# Editing a minibinder against a fungal heme haloperoxidase family protein

We begin with a 71-residue minibinder that lays a helix and two strands against a largely helical patch of its target, a heme haloperoxidase family profile domain-containing protein from leotiomyceta. Every structure and binding change here is computed by a model, not measured.

Target: MKISNSFVLVFATYVAAFPHYAALTRASGSTLKAKSCYNGTLSPKHFKWKAPGEDDLRAPCPVMNTLANHGFIPHHGRGITRQPFIEACGEALNISPEFADGIFTTGVPSNPAPNATFFDLDMLHKTHGFIEHDGSLSRKDIFFDPSNRFDPDTFDNLMSYFGDSDKIDIPSLANARARHALDMSLINPEFEITQESIPVIVGENAMLLEIFGNPPENPVASRDFFEFFFRKSYRATDNTYDGSHGNGN

Starting design: TRLRLEIEYARRPGGPPRTVTFDFPFPLSALMARAVRAYAEALLRSDPRVYRVYLEEDDDEPVTFTELRRR

A model of the two together, with the target as the first chain:
Amino acid sequence: MKISNSFVLVFATYVAAFPHYAALTRASGSTLKAKSCYNGTLSPKHFKWKAPGEDDLRAPCPVMNTLANHGFIPHHGRGITRQPFIEACGEALNISPEFADGIFTTGVPSNPAPNATFFDLDMLHKTHGFIEHDGSLSRKDIFFDPSNRFDPDTFDNLMSYFGDSDKIDIPSLANARARHALDMSLINPEFEITQESIPVIVGENAMLLEIFGNPPENPVASRDFFEFFFRKSYRATDNTYDGSHGNGN
Amino acid sequence: TRLRLEIEYARRPGGPPRTVTFDFPFPLSALMARAVRAYAEALLRSDPRVYRVYLEEDDDEPVTFTELRRR
Repeated sequence: MKISNSFVLVFATYVAAFPHYAALTRASGSTLKAKSCYNGTLSPKHFKWKAPGEDDLRAPCPVMNTLANHGFIPHHGRGITRQPFIEACGEALNISPEFADGIFTTGVPSNPAPNATFFDLDMLHKTHGFIEHDGSLSRKDIFFDPSNRFDPDTFDNLMSYFGDSDKIDIPSLANARARHALDMSLINPEFEITQESIPVIVGENAMLLEIFGNPPENPVASRDFFEFFFRKSYRATDNTYDGSHGNGN
Repeated sequence: TRLRLEIEYARRPGGPPRTVTFDFPFPLSALMARAVRAYAEALLRSDPRVYRVYLEEDDDEPVTFTELRRR
């Protein structure tokens, strides 16, 4: 058995979406957070996760959608303002206020209103290079599919670079992203490495391992949890029929 | 830790080199800095269009990196 006790406890409450959240509550020493998490047996259907309703808004970013589905930001996906967003990132993801502030500042121009102080999650579909960029790990380049939906073939291509490994770590994720970006560049004649997309790509890698990996100082994530997160979170945001959890499509 | 990443690449094999430089606008955590380094090395290793990658670290303590490149 290779799973640590901390990882098993995260399994009890948020195993598919937020293993870091349960570990964060233990690490922070908050007694209010410590009471939530110790059932011992886990499946996706046991998470306190609420799918978006027909009128709820979602983003192309699976991290933001997971925050909304778990209620750290408004479940309807509207009116996301700076301080509540910073607090949600800190509480759910252990992201520094400075970094969360940077994320918000990059996202709020997606609101077409001048000098906007909030955004709705669906506004983020407009910002190519912030959320949707060349070399996206789970969505087609906007060149091929401007709908910004989860694309299983794109995600399968990324996942192929992990081979038979059941673990994802910093070097293997970096290798998979680089090989995947090369593949996309061969089929997209307008593929560019830009000043705006590279910080997003490397930030995504770090954030995913911070969320799903343990121990925090040298994170190793379960491949199965990583894959479940992307396939389930995106399907909940695409307005597609979700009758096939075990289907893999 | 403040990082500057510079990538020299060609859009097509044998084409003219292009350079993309980006400075992270905020201090990076140790995890983020390691992710940046790992991605830069993976690009150089995996993509024959990437000629050189420089990493510069600008923080309160001097740190130098040896340039990685392929001919």

The binder's helix puts Tyr39 against target Arg177, Ala178, Ile201 and Val202, while its strands follow the target from Glu192 to Pro199. We compare each mutant with the baseline, the best design so far.

## 1. Pro27His

Binder Pro27 sits in a loop, with no lasting target contact. With histidine, computed binding is about the same. The new ring finds no steady partner either, which probably explains why.

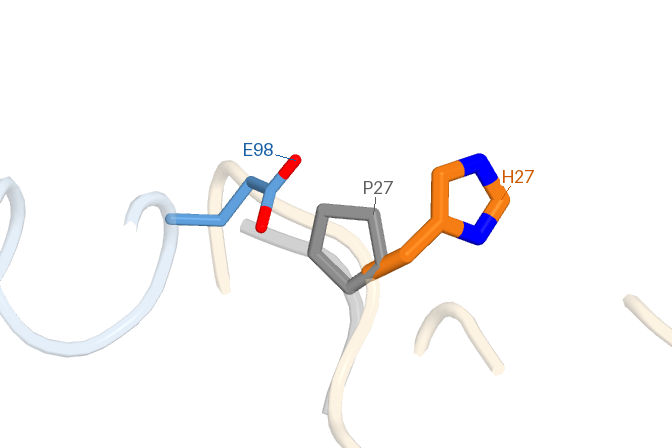
Pro27His near target Glu98, with the old side chain gray, the new one orange and target residues blue. These views use one predicted model apiece and draw its polar contacts as dashes; a bond that most other predictions lack is treated as absent in the text.

## 2. Tyr39Met

Now we replace the helix tyrosine that meets target Arg177, Ala178, Ile201 and Val202. The mutant scores far below the baseline, and the model cannot place it reliably. Flexible methionine may be a poor substitute for a broad, rigid ring.

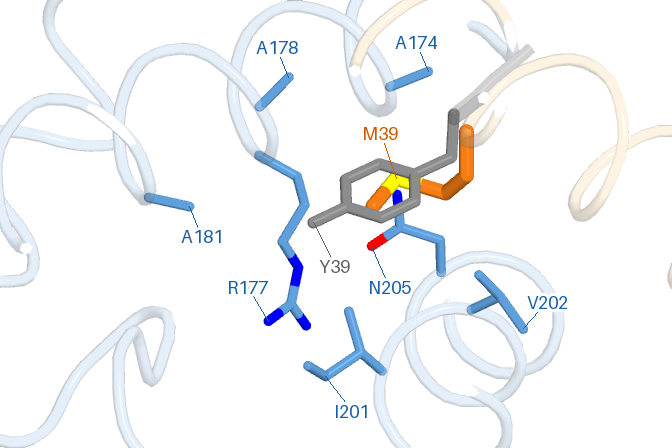
Tyr39Met among target Arg177, Ala178, Ile201 and Val202.

## 3. Phe22Leu/Ala38Asn/Ala42Val

Phe22, on the binder's second strand, rests against target Ile198 and Pro199. On the helix, Ala38 grazes target Ile170 and Ala174, and Ala42 sits against the latter. Computed binding falls sharply, leaving no trustworthy arrangement to inspect. Larger side chains might crowd the helix face, but we cannot single out an edit.

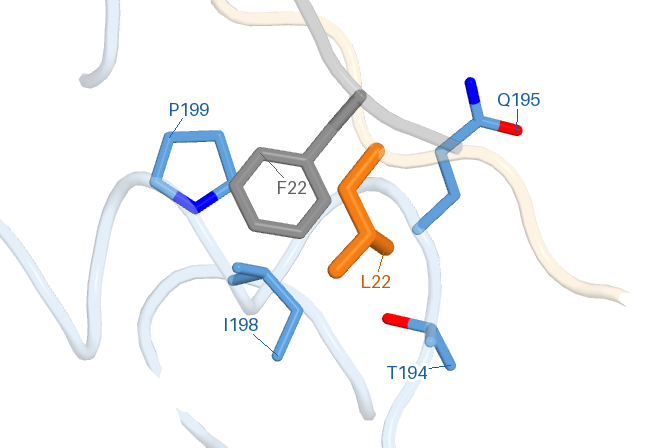
Phe22Leu beside target Gln195, Ile198 and Pro199.

## 4. Val20Tyr/Phe26Ile/Tyr39Asp

Binder strand residue Val20 touches target Ile193, Thr194 and Gln195, loop residue Phe26 touches target Phe99, and Tyr39 has the helix contacts we just saw. This mutant is predicted to bind far worse, and its placement is uncertain. Putting a charge in the tyrosine's largely nonpolar site is a plausible cause, though the other edits may contribute.

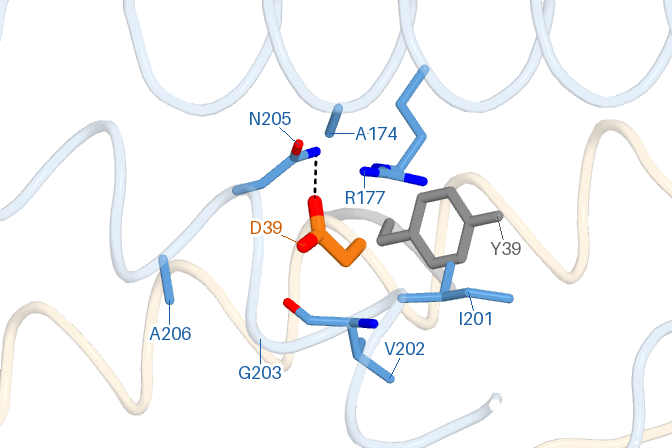
Tyr39Asp among target Arg177, Ile201 and Val202.

## 5. Leu5Trp

Leu5, on the binder's first strand, only brushes target Ile198. Tryptophan scores level with the baseline, so we keep leucine. The ring does settle against Ile198, and binder Pro25 meets target Pro199, but these extra contacts bring no evident benefit.

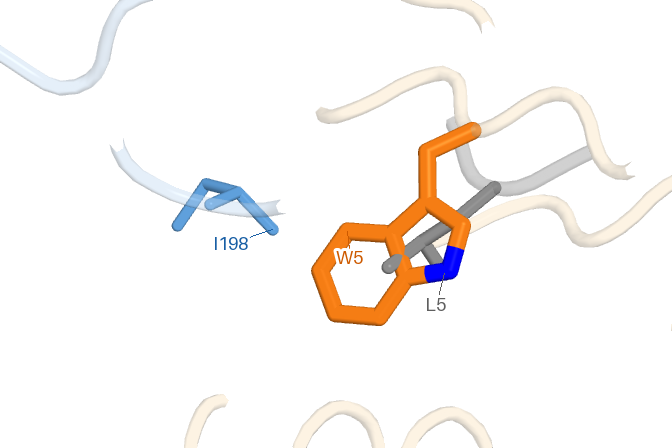
Leu5Trp next to target Ile198.

## 6. Ala35Val

Back on the binder's helix, Ala35 rests on target Ala206. With valine, computed binding goes up, and this becomes the baseline. Val35 reaches target Ile170, Val202 and Asn205 as well as Ala206. Its branched side chain probably fills spare room, outweighing a lost salt bridge between binder Arg18 and target Glu192.

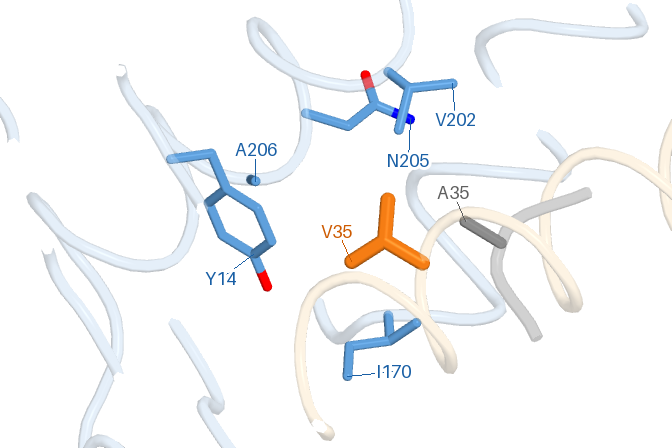
Ala35Val among target Ile170, Val202, Asn205 and Ala206.

## 7. Leu28Phe

Binder Leu28 is a loop residue without a consistent target partner. The prediction hardly moves. Phenylalanine likewise stays unengaged, and losing a hydrogen bond from binder Arg11 to the backbone of target Phe191 appears to cost little.

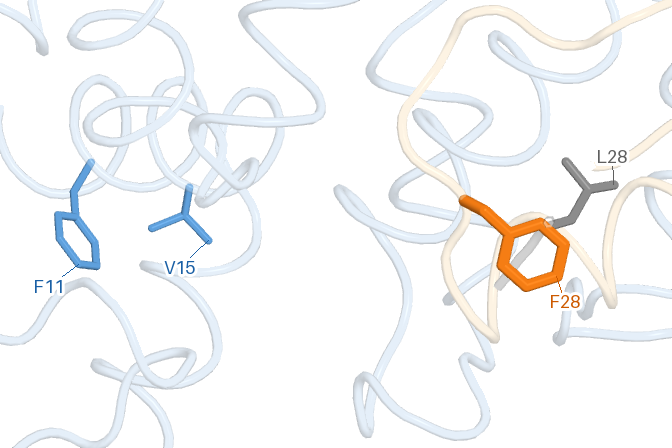
Leu28Phe with target Phe11 and Val15.

## 8. Leu43Phe

Leu43, on the binder's helix, lightly touches target Ala178. By the model, this mutant is less likely to bind. The ring lies against target Ala178 and Ile193, and contacts form elsewhere, but binder Thr21 loses its backbone hydrogen bond to target Gln195. The added bulk may shift how the binder sits.

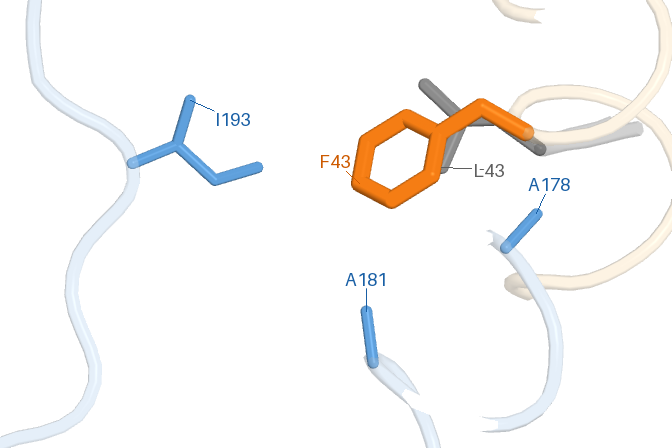
Leu43Phe beside target Ala178, Ala181 and Ile193.

## 9. Met32Val

In the current baseline, helix residue Met32 contacts target Val202 and Gly203. Computed binding holds steady. Valine only skims target Val15, Val202 and Ala206, but binder Arg18 regains its salt bridge and binder Phe22 reaches target Gln195, perhaps compensating. We keep methionine.

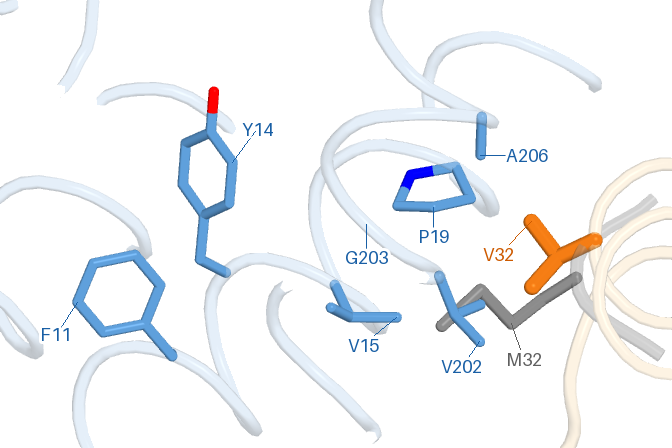
Met32Val near target Val15, Val202, Gly203 and Ala206.

## 10. Arg12Glu/Phe22Leu/Ser29Ala

Binder loop residues Arg12 and Ser29 have no stable target contacts, while Phe22 leans on target Ile198 and Pro199. The mutant lands far below the baseline, with no dependable bound structure. Both mutants containing Phe22Leu have fared badly, which casts suspicion on leucine without isolating it.

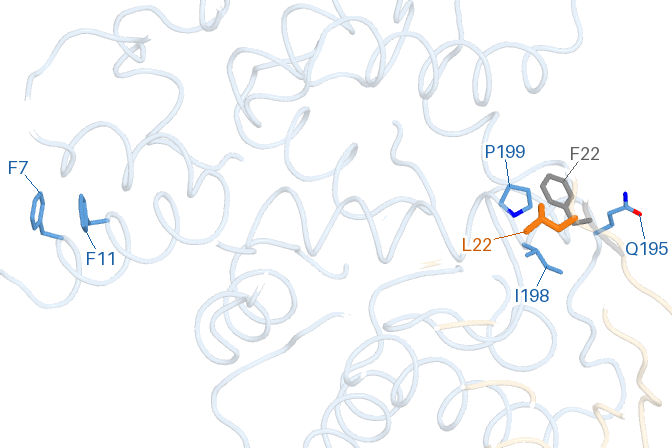
Phe22Leu with target Gln195, Ile198 and Pro199.

## 11. Arg18Lys/Phe22Val/Ser46Val

On the binder's second strand, Arg18 now just grazes target Glu192, and Phe22 covers target Ile198 and Pro199. Helix residue Ser46 touches target Arg179. This combination is predicted to bind better, and all three edits enter the baseline.

Lys18 forms a salt bridge with Glu192. Val22 keeps the ring's partners and adds target Gln195, while Val46 adds target Ala178. Any of these might outweigh the loss of binder Thr21's backbone hydrogen bond. Notice that position 22 can do without a ring, so ring loss alone is unlikely to explain the leucine mutants.

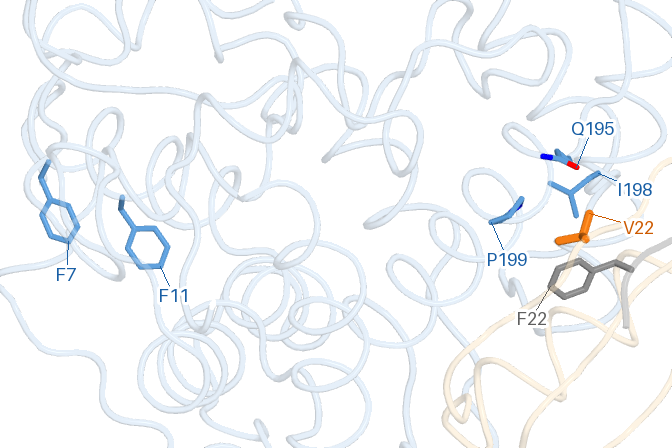
Phe22Val beside target Gln195, Ile198 and Pro199.

## 12. Arg11Asn/Val20His/Arg34Leu

Binder loop residue Arg11 brushes target Phe191 and Glu192, and binder Val20 meets target Thr194 and Gln195. On the helix, Arg34 lies against target Ile170 and hydrogen-bonds to target Asn218 and the Glu217 backbone. The mutant scores about even, and the baseline stands.

Asn11 has no steady partner, and Leu34 retains only Ile170. However, His20 adds target Ile198 and a hydrogen bond to the target's Ile193 backbone, and binder Thr21's bond returns. Gains and losses may cancel.

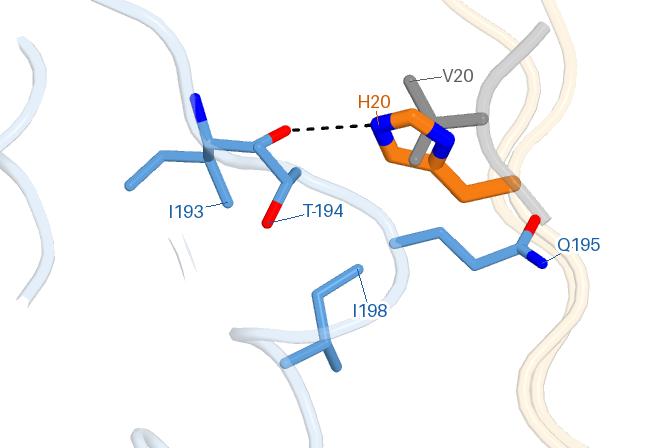
Val20His among target Ile193, Thr194, Gln195 and Ile198.

## 13. Arg34Gln

Here we change only binder Arg34, the partner of target Ile170, Glu217 and Asn218. Predicted binding is essentially unchanged, and arginine stays. Glutamine keeps the Ile170 contact without the hydrogen bonds, suggesting that they contribute little.

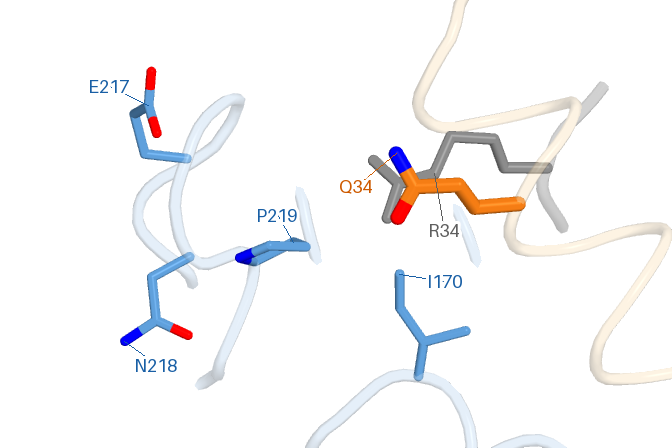
Arg34Gln near target Ile170, Glu217 and Asn218.

## 14. Asp47Phe

Asp47, in the loop after the binder's helix, makes only glancing contact with target Leu182. The mutant scores above the baseline and replaces it. Phenylalanine spreads across target Ala181, Leu182, Ser185 and Phe191, probably burying a mostly nonpolar patch that suits a short, charged side chain poorly.

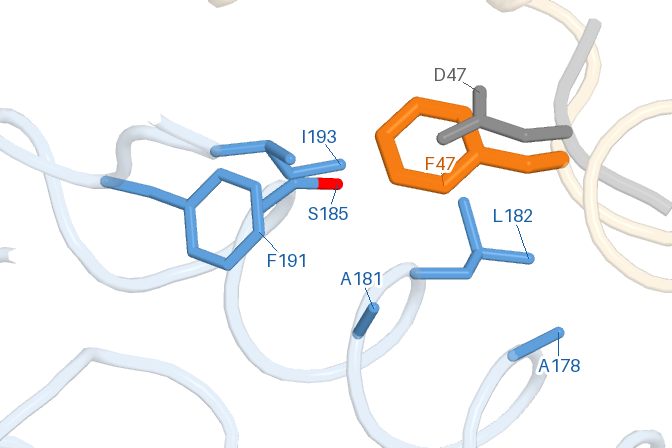
Asp47Phe among target Ala181, Leu182, Ser185 and Phe191.

## 15. Met32Leu

We return to binder Met32, against target Val202 and Gly203. Leucine makes no appreciable difference to computed binding and is not adopted. It retains only Val202. Together with the valine result, this suggests a position tolerant of different nonpolar shapes.

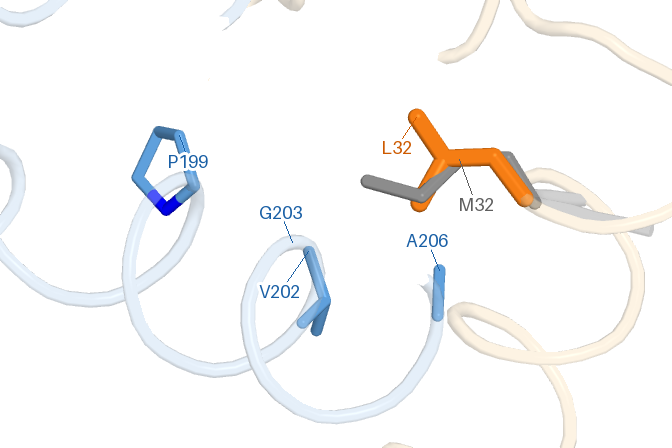
Met32Leu beside target Val202 and Gly203.

## 16. Phe47Tyr

This edit adds a hydroxyl to the binder ring covering target Ala181, Leu182, Ser185 and Phe191. The model rates the two designs alike, so phenylalanine remains. Tyrosine keeps the same partners, presumably because the ring does the work, although binder Phe26 loses touch with target Gly102.

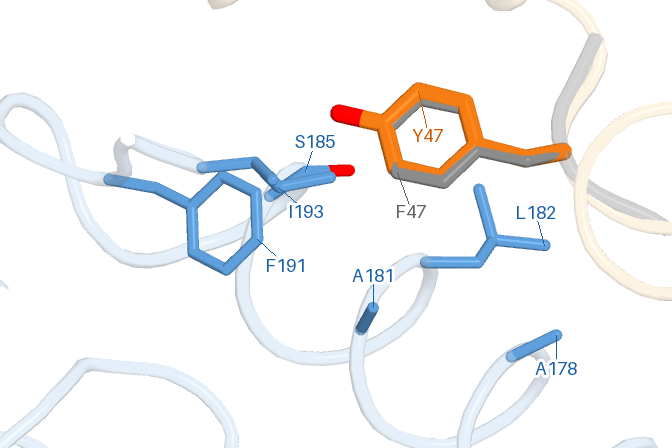
Phe47Tyr with target Ala181, Leu182, Ser185 and Phe191.

## 17. Phe47Val

Now we swap that binder ring, on the same target patch, for a small branched side chain. Computed binding goes down. Valine reaches only target Leu182. Binder Tyr9 and Val20 also lose contacts, while binder Arg11 gains a salt bridge to target Glu192. Being nonpolar seems insufficient here without the reach of a ring.

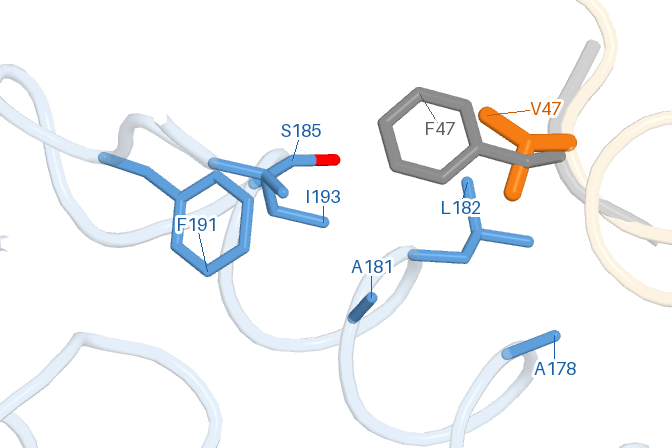
Phe47Val near target Ala181, Leu182, Ser185 and Phe191.

## What this target wants

The best design is mutant 14, carrying Arg18Lys/Phe22Val/Ala35Val/Ser46Val/Asp47Phe. It is predicted to bind far better than the start, with a confidently modelled interface.

Final design: TRLRLEIEYARRPGGPPKTVTVDFPFPLSALMARVVRAYAEALLRVFPRVYRVYLEEDDDEPVTFTELRRR

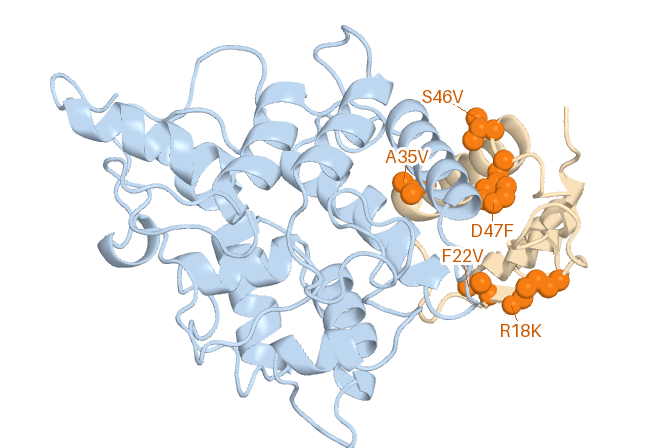
The whole final complex, with the target pale blue, the binder pale orange and side chains that differ from the start as orange spheres.

The predictions favor a closely fitted, mostly nonpolar binder face. On the helix, that means Tyr39 against target Arg177, Ile201 and Val202, and Val35 between target Ile170, Val202 and Ala206. At binder position 47, they favor phenylalanine or tyrosine over the patch around target Leu182 and Phe191. Binder Lys18, Val22 and Val46 are favored as a set, pairing a positive charge at target Glu192 with compact nonpolar packing.

Binder positions 5, 32 and 34 tolerate the replacements tried, and the loop edits at 27 and 28 offer no gain. The model disfavors methionine at 39, phenylalanine at 43 and a short side chain at 47. Aspartate at 39 and leucine at 22 also look worth avoiding, though each appears only alongside other edits.